Mutations in a nanobody against an HPt domain-containing protein

The surface that the nanobody covered on its target, an HPt domain-containing protein, was mostly helical: a patch of nonpolar side chains bordered by polar and charged ones and a short loop. Nothing was measured at the bench, and every structure and outcome here is a computed prediction.

Target sequence: MFSSGSSEVNEDSDPSHPGSVDDSTGLPVVPLAEHPILDLAEFQLLEDQVDNPLIARTFAGDFAKLWVKRYEILATAVERGDVAAALNAVLSLRTSSIMVGGVRLAVLAAQLEERIRKSELREARPLLKEVAECGHLTVQELKDSYVLRND

Starting nanobody: QVQLVESGGGLVQAGGSLRLSCAASGSIMYNGVMGWYRQAPGKERELVAAISISGVGYYADSVKGRFTISRDNAKNTVYLQMNSLKPEDTAVYYCNFVYLGLGGGKIRAEKYWGKGTPVTVSS

Predicted starting complex, target first:
Amino acid sequence: MFSSGSSEVNEDSDPSHPGSVDDSTGLPVVPLAEHPILDLAEFQLLEDQVDNPLIARTFAGDFAKLWVKRYEILATAVERGDVAAALNAVLSLRTSSIMVGGVRLAVLAAQLEERIRKSELREARPLLKEVAECGHLTVQELKDSYVLRND
Amino acid sequence: QVQLVESGGGLVQAGGSLRLSCAASGSIMYNGVMGWYRQAPGKERELVAAISISGVGYYADSVKGRFTISRDNAKNTVYLQMNSLKPEDTAVYYCNFVYLGLGGGKIRAEKYWGKGTPVTVSS
């Protein structure tokens, strides 16, 4: 059906800049495709901070349950030009993506957030498709990994 | 800044039911998981059930099918309905809240505990 079985475009030599970390995500400033869809090492940071792995799983389950509604709220706000609603929605998306290890989605959300903060909603609209596709993949990888597969 | 107050514990006969409540105060409802832990005498504290703000819930195997966690977001309150109680359920039950924030782009968990409500199930 819908599939992202896509080619990874590699290119390549992207010089890592040791001091370049995006303040809004805490992630390296590198091309989007170099960030995995789901980074389990980042999810393990959540697991390390809670007293039982079921707590971390509950956060991930919440993310998966709310994904479609979150996307719909964000997309509607961007399409109708409602900057305040769009900003609230994209902040929620960025934050929750980071928490569950959805690092590529977090970077996309940060890019969209920057457009929304500048009231550049026309330029924000193309990013919505990428966000939709990446979010779907993030939920699928959570469900396919130990995070939500746990039985 | 967050206070959790449990209620509803007590003495009940095996096979009976109790409903625990945990009322939360403070600004905690954005991205958190509320849960119930219990600690029986001489044992380590163990997670019983957890629930997210959207209602995603998980249960320990020992209580699955007998206990139900639920929440009332308007009252900032989480409930644990305990049915078919057994003497092995005797413990002090603690409400717990975990809030996740970002500091410098890194996840930081803040954890809050209630003082506990004792439950005794007699045979």

Residues were numbered sequentially along each chain, without an antibody numbering scheme. At the start, the binder's V33, V98, L100, L102 and I107 covered the target's L46, I55, F59, I98 and M99. In CDR2, S52 and S54 hydrogen-bonded to target D62, while K111 in CDR3 formed a salt bridge with target D51. Each mutant was built on and compared with the baseline, the best design up to that point.

The mutant N31F, L100I was predicted to bind more weakly. In CDR1, N31 had only grazed target F59 and M99, and the phenylalanine lay against T95 instead. In CDR3, I100 touched the same target residues as the leucine had, L46, F59 and M99. These contacts did not explain the loss, and the starting design remained the baseline.

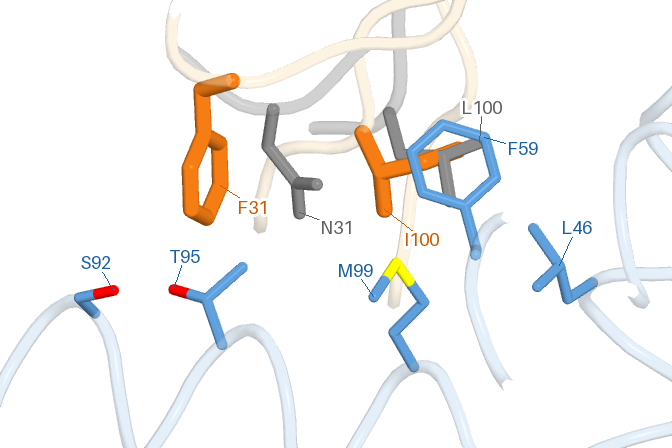
L100I and N31F near target L46, F59, T95 and M99, with old side chains gray, new ones orange and target residues blue. Throughout, dashed lines are the polar contacts of just the one model drawn; the text goes by what most predictions agree on, which may be fewer bonds.

S52D with S54G was computed to be unfavorable. Both CDR2 serines had hydrogen-bonded to target D62, and S54 had also contacted K65 and L66. The mutations removed both hydroxyls and put a carboxylate where it would face another, which probably made the original arrangement costly. The nanobody docked differently, with D52 hydrogen-bonded to target S92 and G54 only brushing N88 and S92.

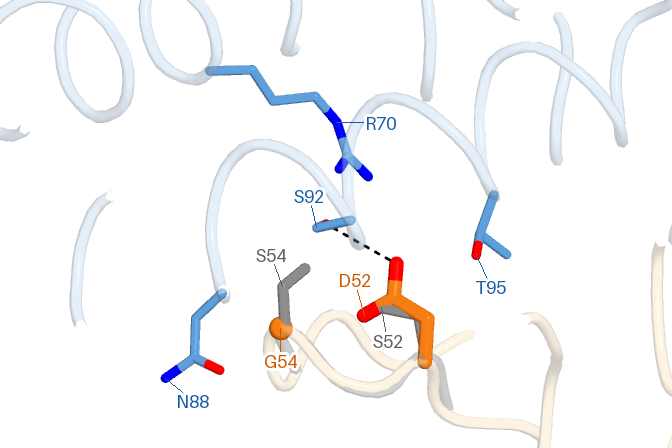
S54G and S52D near target N88 and S92, with the old binder laid onto the new pose.

The CDR2 pair S54W, Y58L was predicted to be strongly deleterious. The binder could no longer be placed on the target with any confidence, so there were no new contacts to read. Tryptophan may have been too large for the serine's place among target D62, K65 and L66. Y58 had rested on target R57 and T58, however, and its replacement could also have contributed.

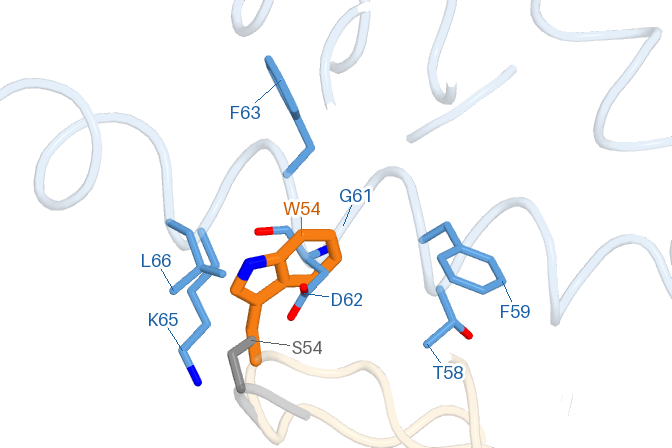
S54W laid onto the earlier design's pose, beside target D62, K65 and L66.

Combining G55I, V56Y and A109M gave a mutant predicted to bind far more weakly. In CDR2, G55 had skimmed target K65, and V56 had fitted against G61 and K65. The binder moved to another orientation, where I55 hardly reached target M99 and Y56 had no lasting partner, although M109 in CDR3 lay against L45, L46 and Q49. The enlarged CDR2 residues plausibly did not fit so close to the helix. The baseline was still the starting design.

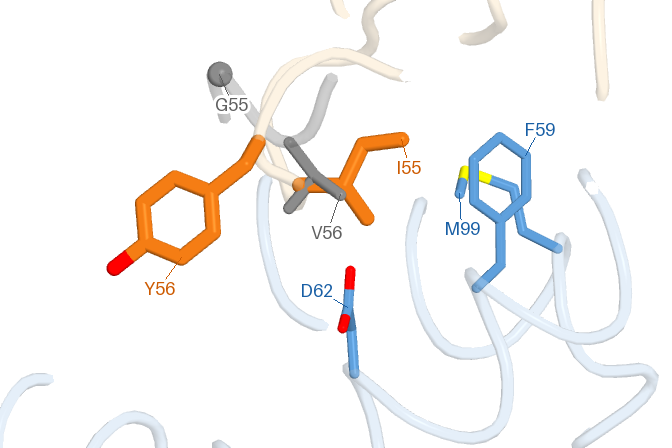
V56Y and G55I with target F59, D62 and M99, the old binder laid onto the new pose.

Y58N, L100F and I107P together were predicted to be beneficial. N58 traded the tyrosine's packing for a hydrogen bond to target T58 and contact with L54. F100 kept target L46 and F59, left M99, and reached V50 and I55. P107 retained the backbone hydrogen bond to target Q49 and sat against I98 and M99, giving up L46. The new polar bond, the wider nonpolar coverage or a CDR3 stiffened by proline could each have helped. All three mutations were carried into the new baseline.

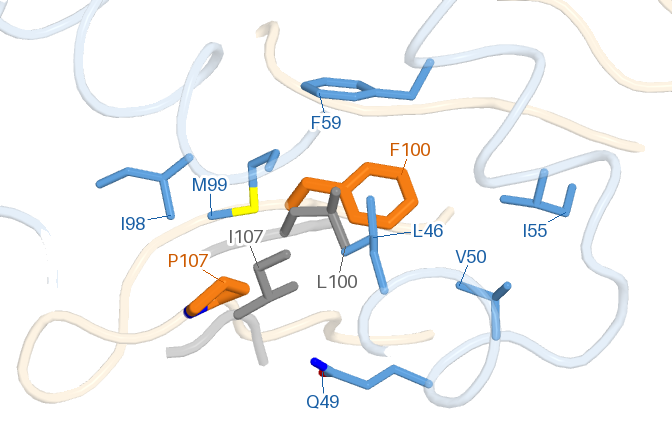
L100F and I107P among target L46, Q49, V50, I55, F59, I98 and M99.

The mutant N31F, G101F, P107I was predicted to be neutral. F31 gained contact with target F59 and T95, while F101 in CDR3 only grazed M99, as the glycine had. Restoring I107 exchanged the proline's contacts for one with target L46, and the binder's A109 and K111 picked up contacts with Q49. Proline thus appeared dispensable in this combination, but the baseline was kept.

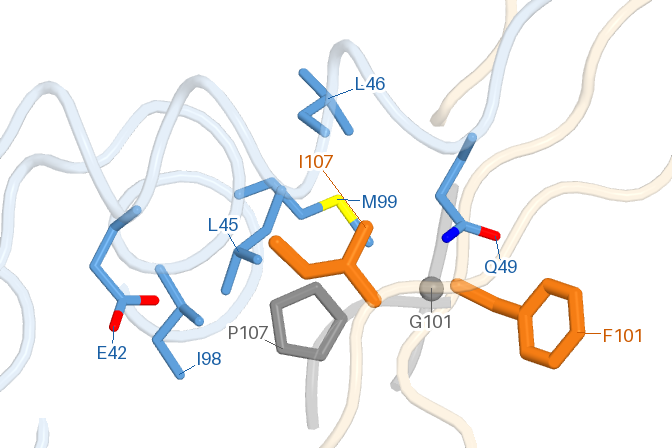
P107I and G101F near target L46, Q49, I98 and M99.

A50S, V56G and V98T were computed to be unfavorable as a set. The binder's S50 hydrogen-bonded to target T58, which the alanine had simply rested against. G56 lost the valine's fit against target G61 and K65, and T98 kept its contact with target I55 but brought a hydroxyl to that nonpolar side chain. Lost packing and a poorly accommodated polar group may have outweighed the new bond.

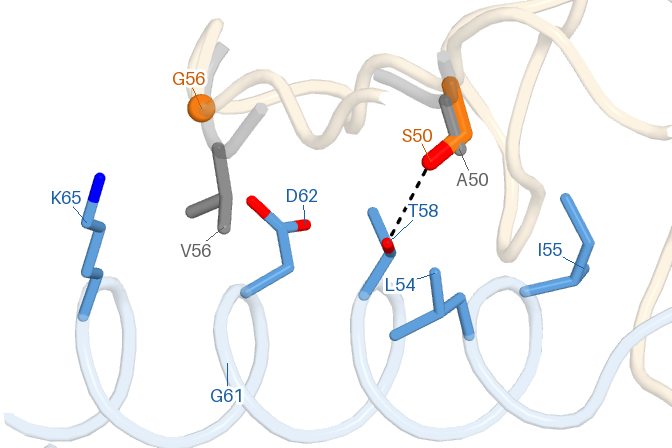
V56G and A50S beside target T58, G61 and K65.

Introducing I53M and P107R left predicted binding about the same. Either side chain at CDR2 position 53 made only glancing contact with target D62. R107 formed a salt bridge with target E42, hydrogen-bonded to the backbone of I98, lay along L46, Q49 and M99, and kept the backbone bond to Q49. The added contacts brought no net gain, perhaps because ordering and desolvating an arginine has a cost. Neither mutation was retained.

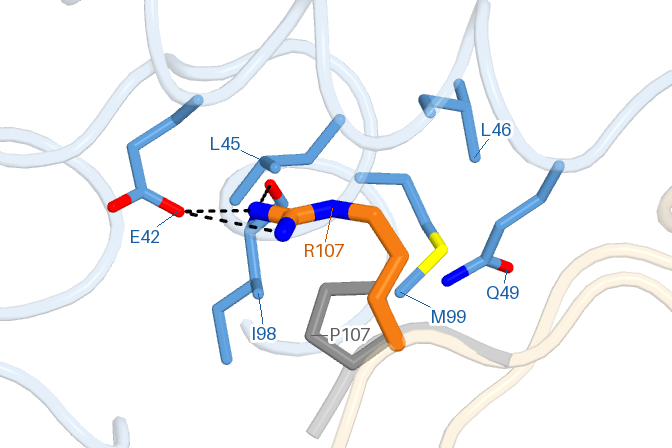
P107R with target E42, L46, Q49, I98 and M99.

F100T with A109L was also predicted to be neutral. The small threonine touched only target M99, abandoning L46, V50, I55 and F59, while L109 added packing against L46 and Q49. The binder slid somewhat, bringing its V98 onto target F59 and its N58 into a hydrogen bond with R57. Those gains may have made up for the missing ring, and the baseline stood.

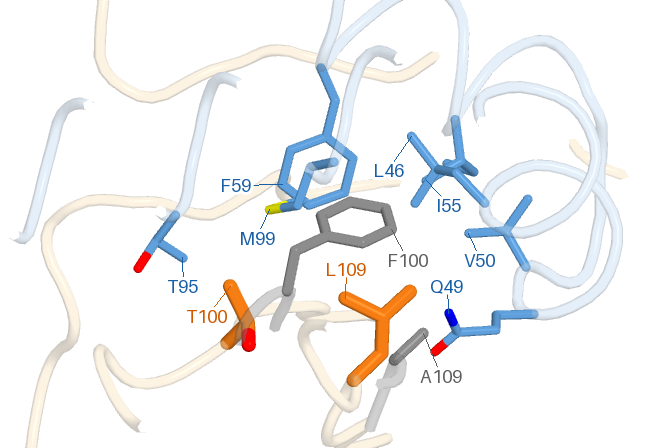
F100T and A109L near target L46, Q49, V50, I55, F59 and M99.

The mutant F100L, G101F was predicted to bind more tightly. The restored leucine bridged target L46, F59 and M99 again, releasing V50 and I55. F101 still scarcely reached M99, so any effect it had was probably on loop shape. Elsewhere, the binder's K106 gained a salt bridge with target E42 and contact with L45, and N58 hydrogen-bonded to R57, although P107 lost its bond to Q49. The two mutations could not be credited separately, and both entered the baseline.

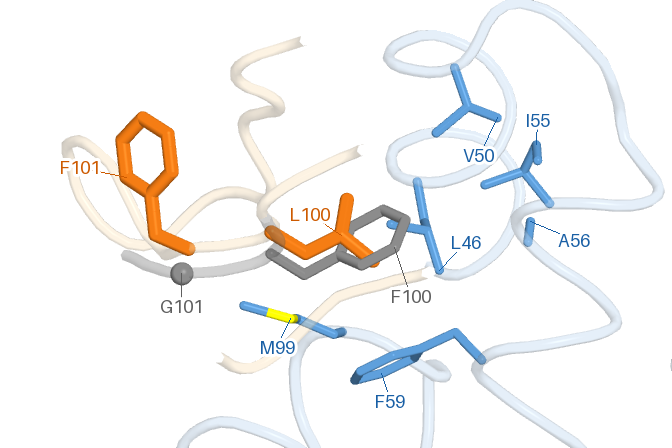
F100L and G101F near target L46, V50, I55, F59 and M99.

L100F with K111N was computed to be neutral. F100 added target V50 and I55 to the leucine's contacts. N111 lost the lysine's salt bridge with target D51 and its hydrogen bond to the Q49 backbone, but the binder's framework R45 paired with D51 instead, possibly compensating. The bond from N58 to target R57 disappeared.

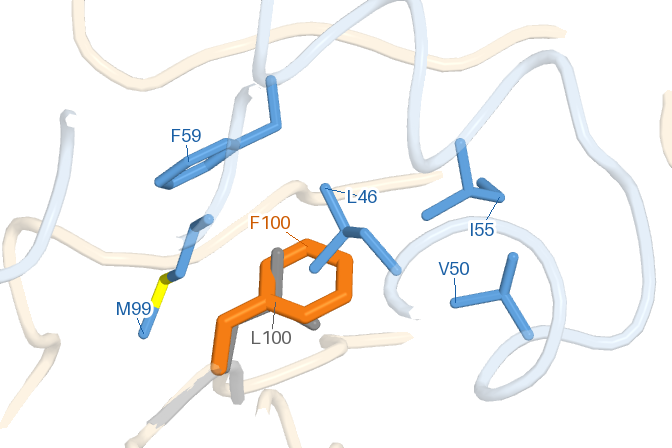
L100F among target L46, V50, I55, F59 and M99.

For N31F, I53R and K111N, the predicted effect was again neutral. F31 lay against target F59, S92 and T95, more contact than the asparagine had made. R53, like the isoleucine, only skirted target D62 and formed no salt bridge. N111 hardly touched target D51, and N58 lost its bond to R57, so gains and losses may have cancelled or simply been small.

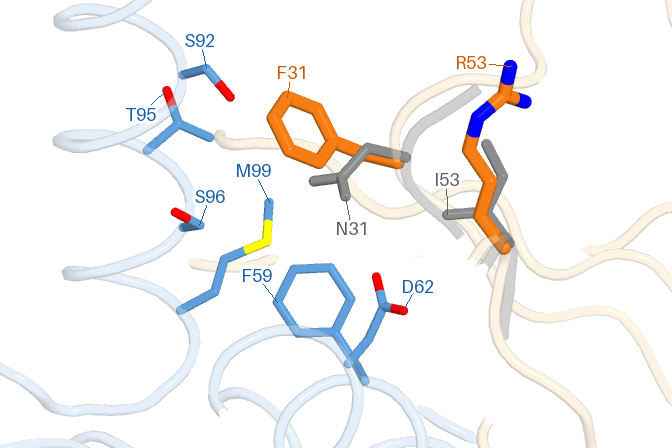
N31F and I53R near target F59, D62, S92 and T95.

The mutant N31F, L100F, G103E was predicted to bind about as tightly as the baseline. F100 again extended to target V50 and I55, while N58 let go of R57. F31 found no consistent partner this time, and CDR3 position 103 had none as either glycine or glutamate. Phenylalanine at 100 appeared to offer no clear advantage over leucine.

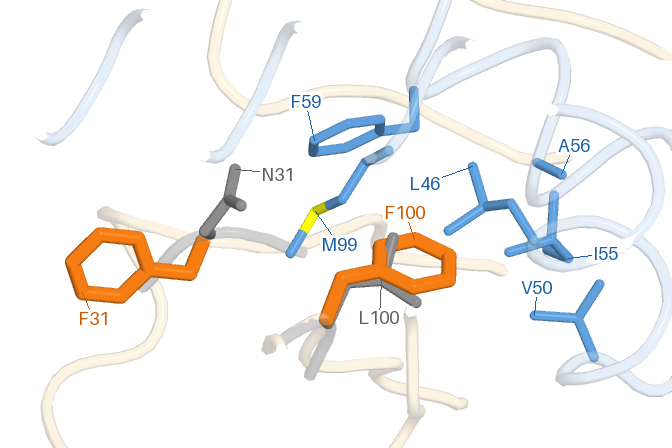
L100F and N31F near target L46, V50, I55, F59 and M99.

S52A, F101Y and R108G were together predicted to be neutral. A52 stayed against target D62 without the serine's hydrogen bond, suggesting that this bond was expendable while S54 remained. CDR3 positions 101 and 108 stayed at the margins of target M99 and Q49, respectively.

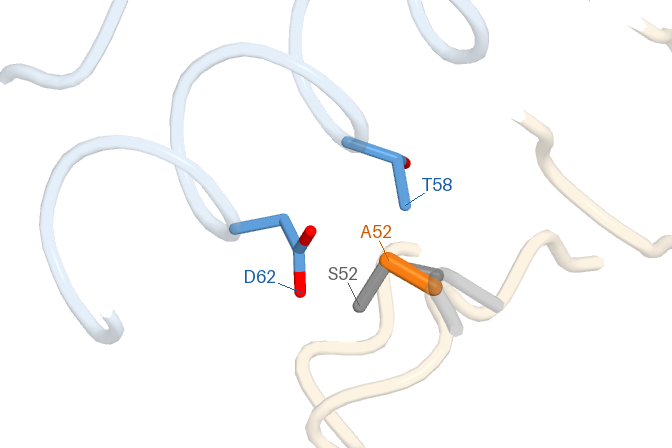
S52A beside target T58 and D62.

I53R with K111N produced no clear change in predicted binding. R53 now came near the like-charged target R70, N111 again gave up the salt bridge with D51, and N58 lost its bond to R57. The same pair had been neutral with N31F, so that mutation seemed to add little, and the lysine's salt bridge seemed nonessential.

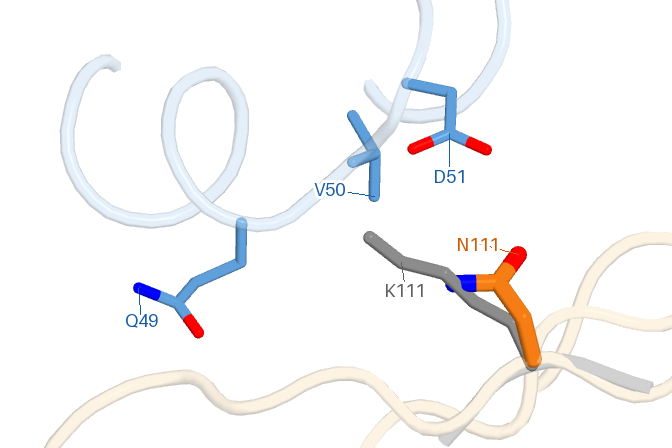
K111N beside target Q49, V50 and D51.

The best design overall was the baseline reached with F100L and G101F. It differed from the start by Y58N, G101F and I107P, had a confidently modelled interface, and was predicted to bind far more tightly.

Final nanobody: QVQLVESGGGLVQAGGSLRLSCAASGSIMYNGVMGWYRQAPGKERELVAAISISGVGNYADSVKGRFTISRDNAKNTVYLQMNSLKPEDTAVYYCNFVYLFLGGGKPRAEKYWGKGTPVTVSS

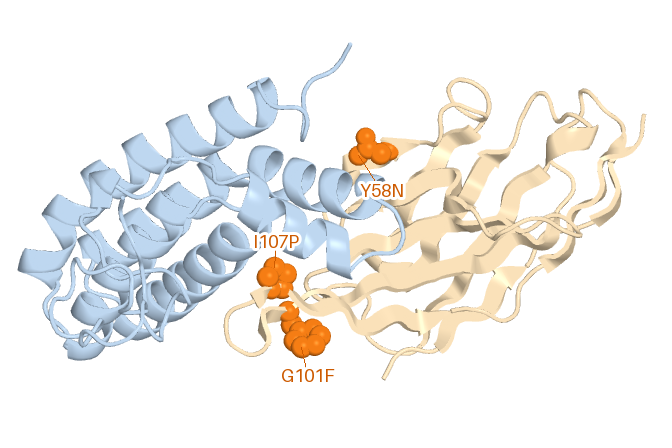
The whole final complex, target pale blue and binder pale orange, with side chains that differ from the start as orange spheres.

The predictions favored nonpolar cover for target L46, I55, F59, I98 and M99, supplied by the binder's V33, framework L47, V98, L100, L102 and P107. Leucine or phenylalanine suited position 100, and proline, isoleucine or arginine was accommodated at 107. Along the helix bearing target D62 and K65, they favored compact CDR2 residues: serine or alanine at 52, serine at 54, glycine at 55 and valine at 56. Polar partners at the rim, N58 for target R57 and T58, K106 for E42 and K111 for D51, accompanied the best design, although extra contacts alone did not ensure a gain. The changes to avoid, each tested only in combination, were an acid facing target D62, bulky side chains at binder positions 54 to 56, and glycine at 54 or 56. The pair N31F, L100I and the set that introduced hydroxyls at binder positions 50 and 98 were also disfavored.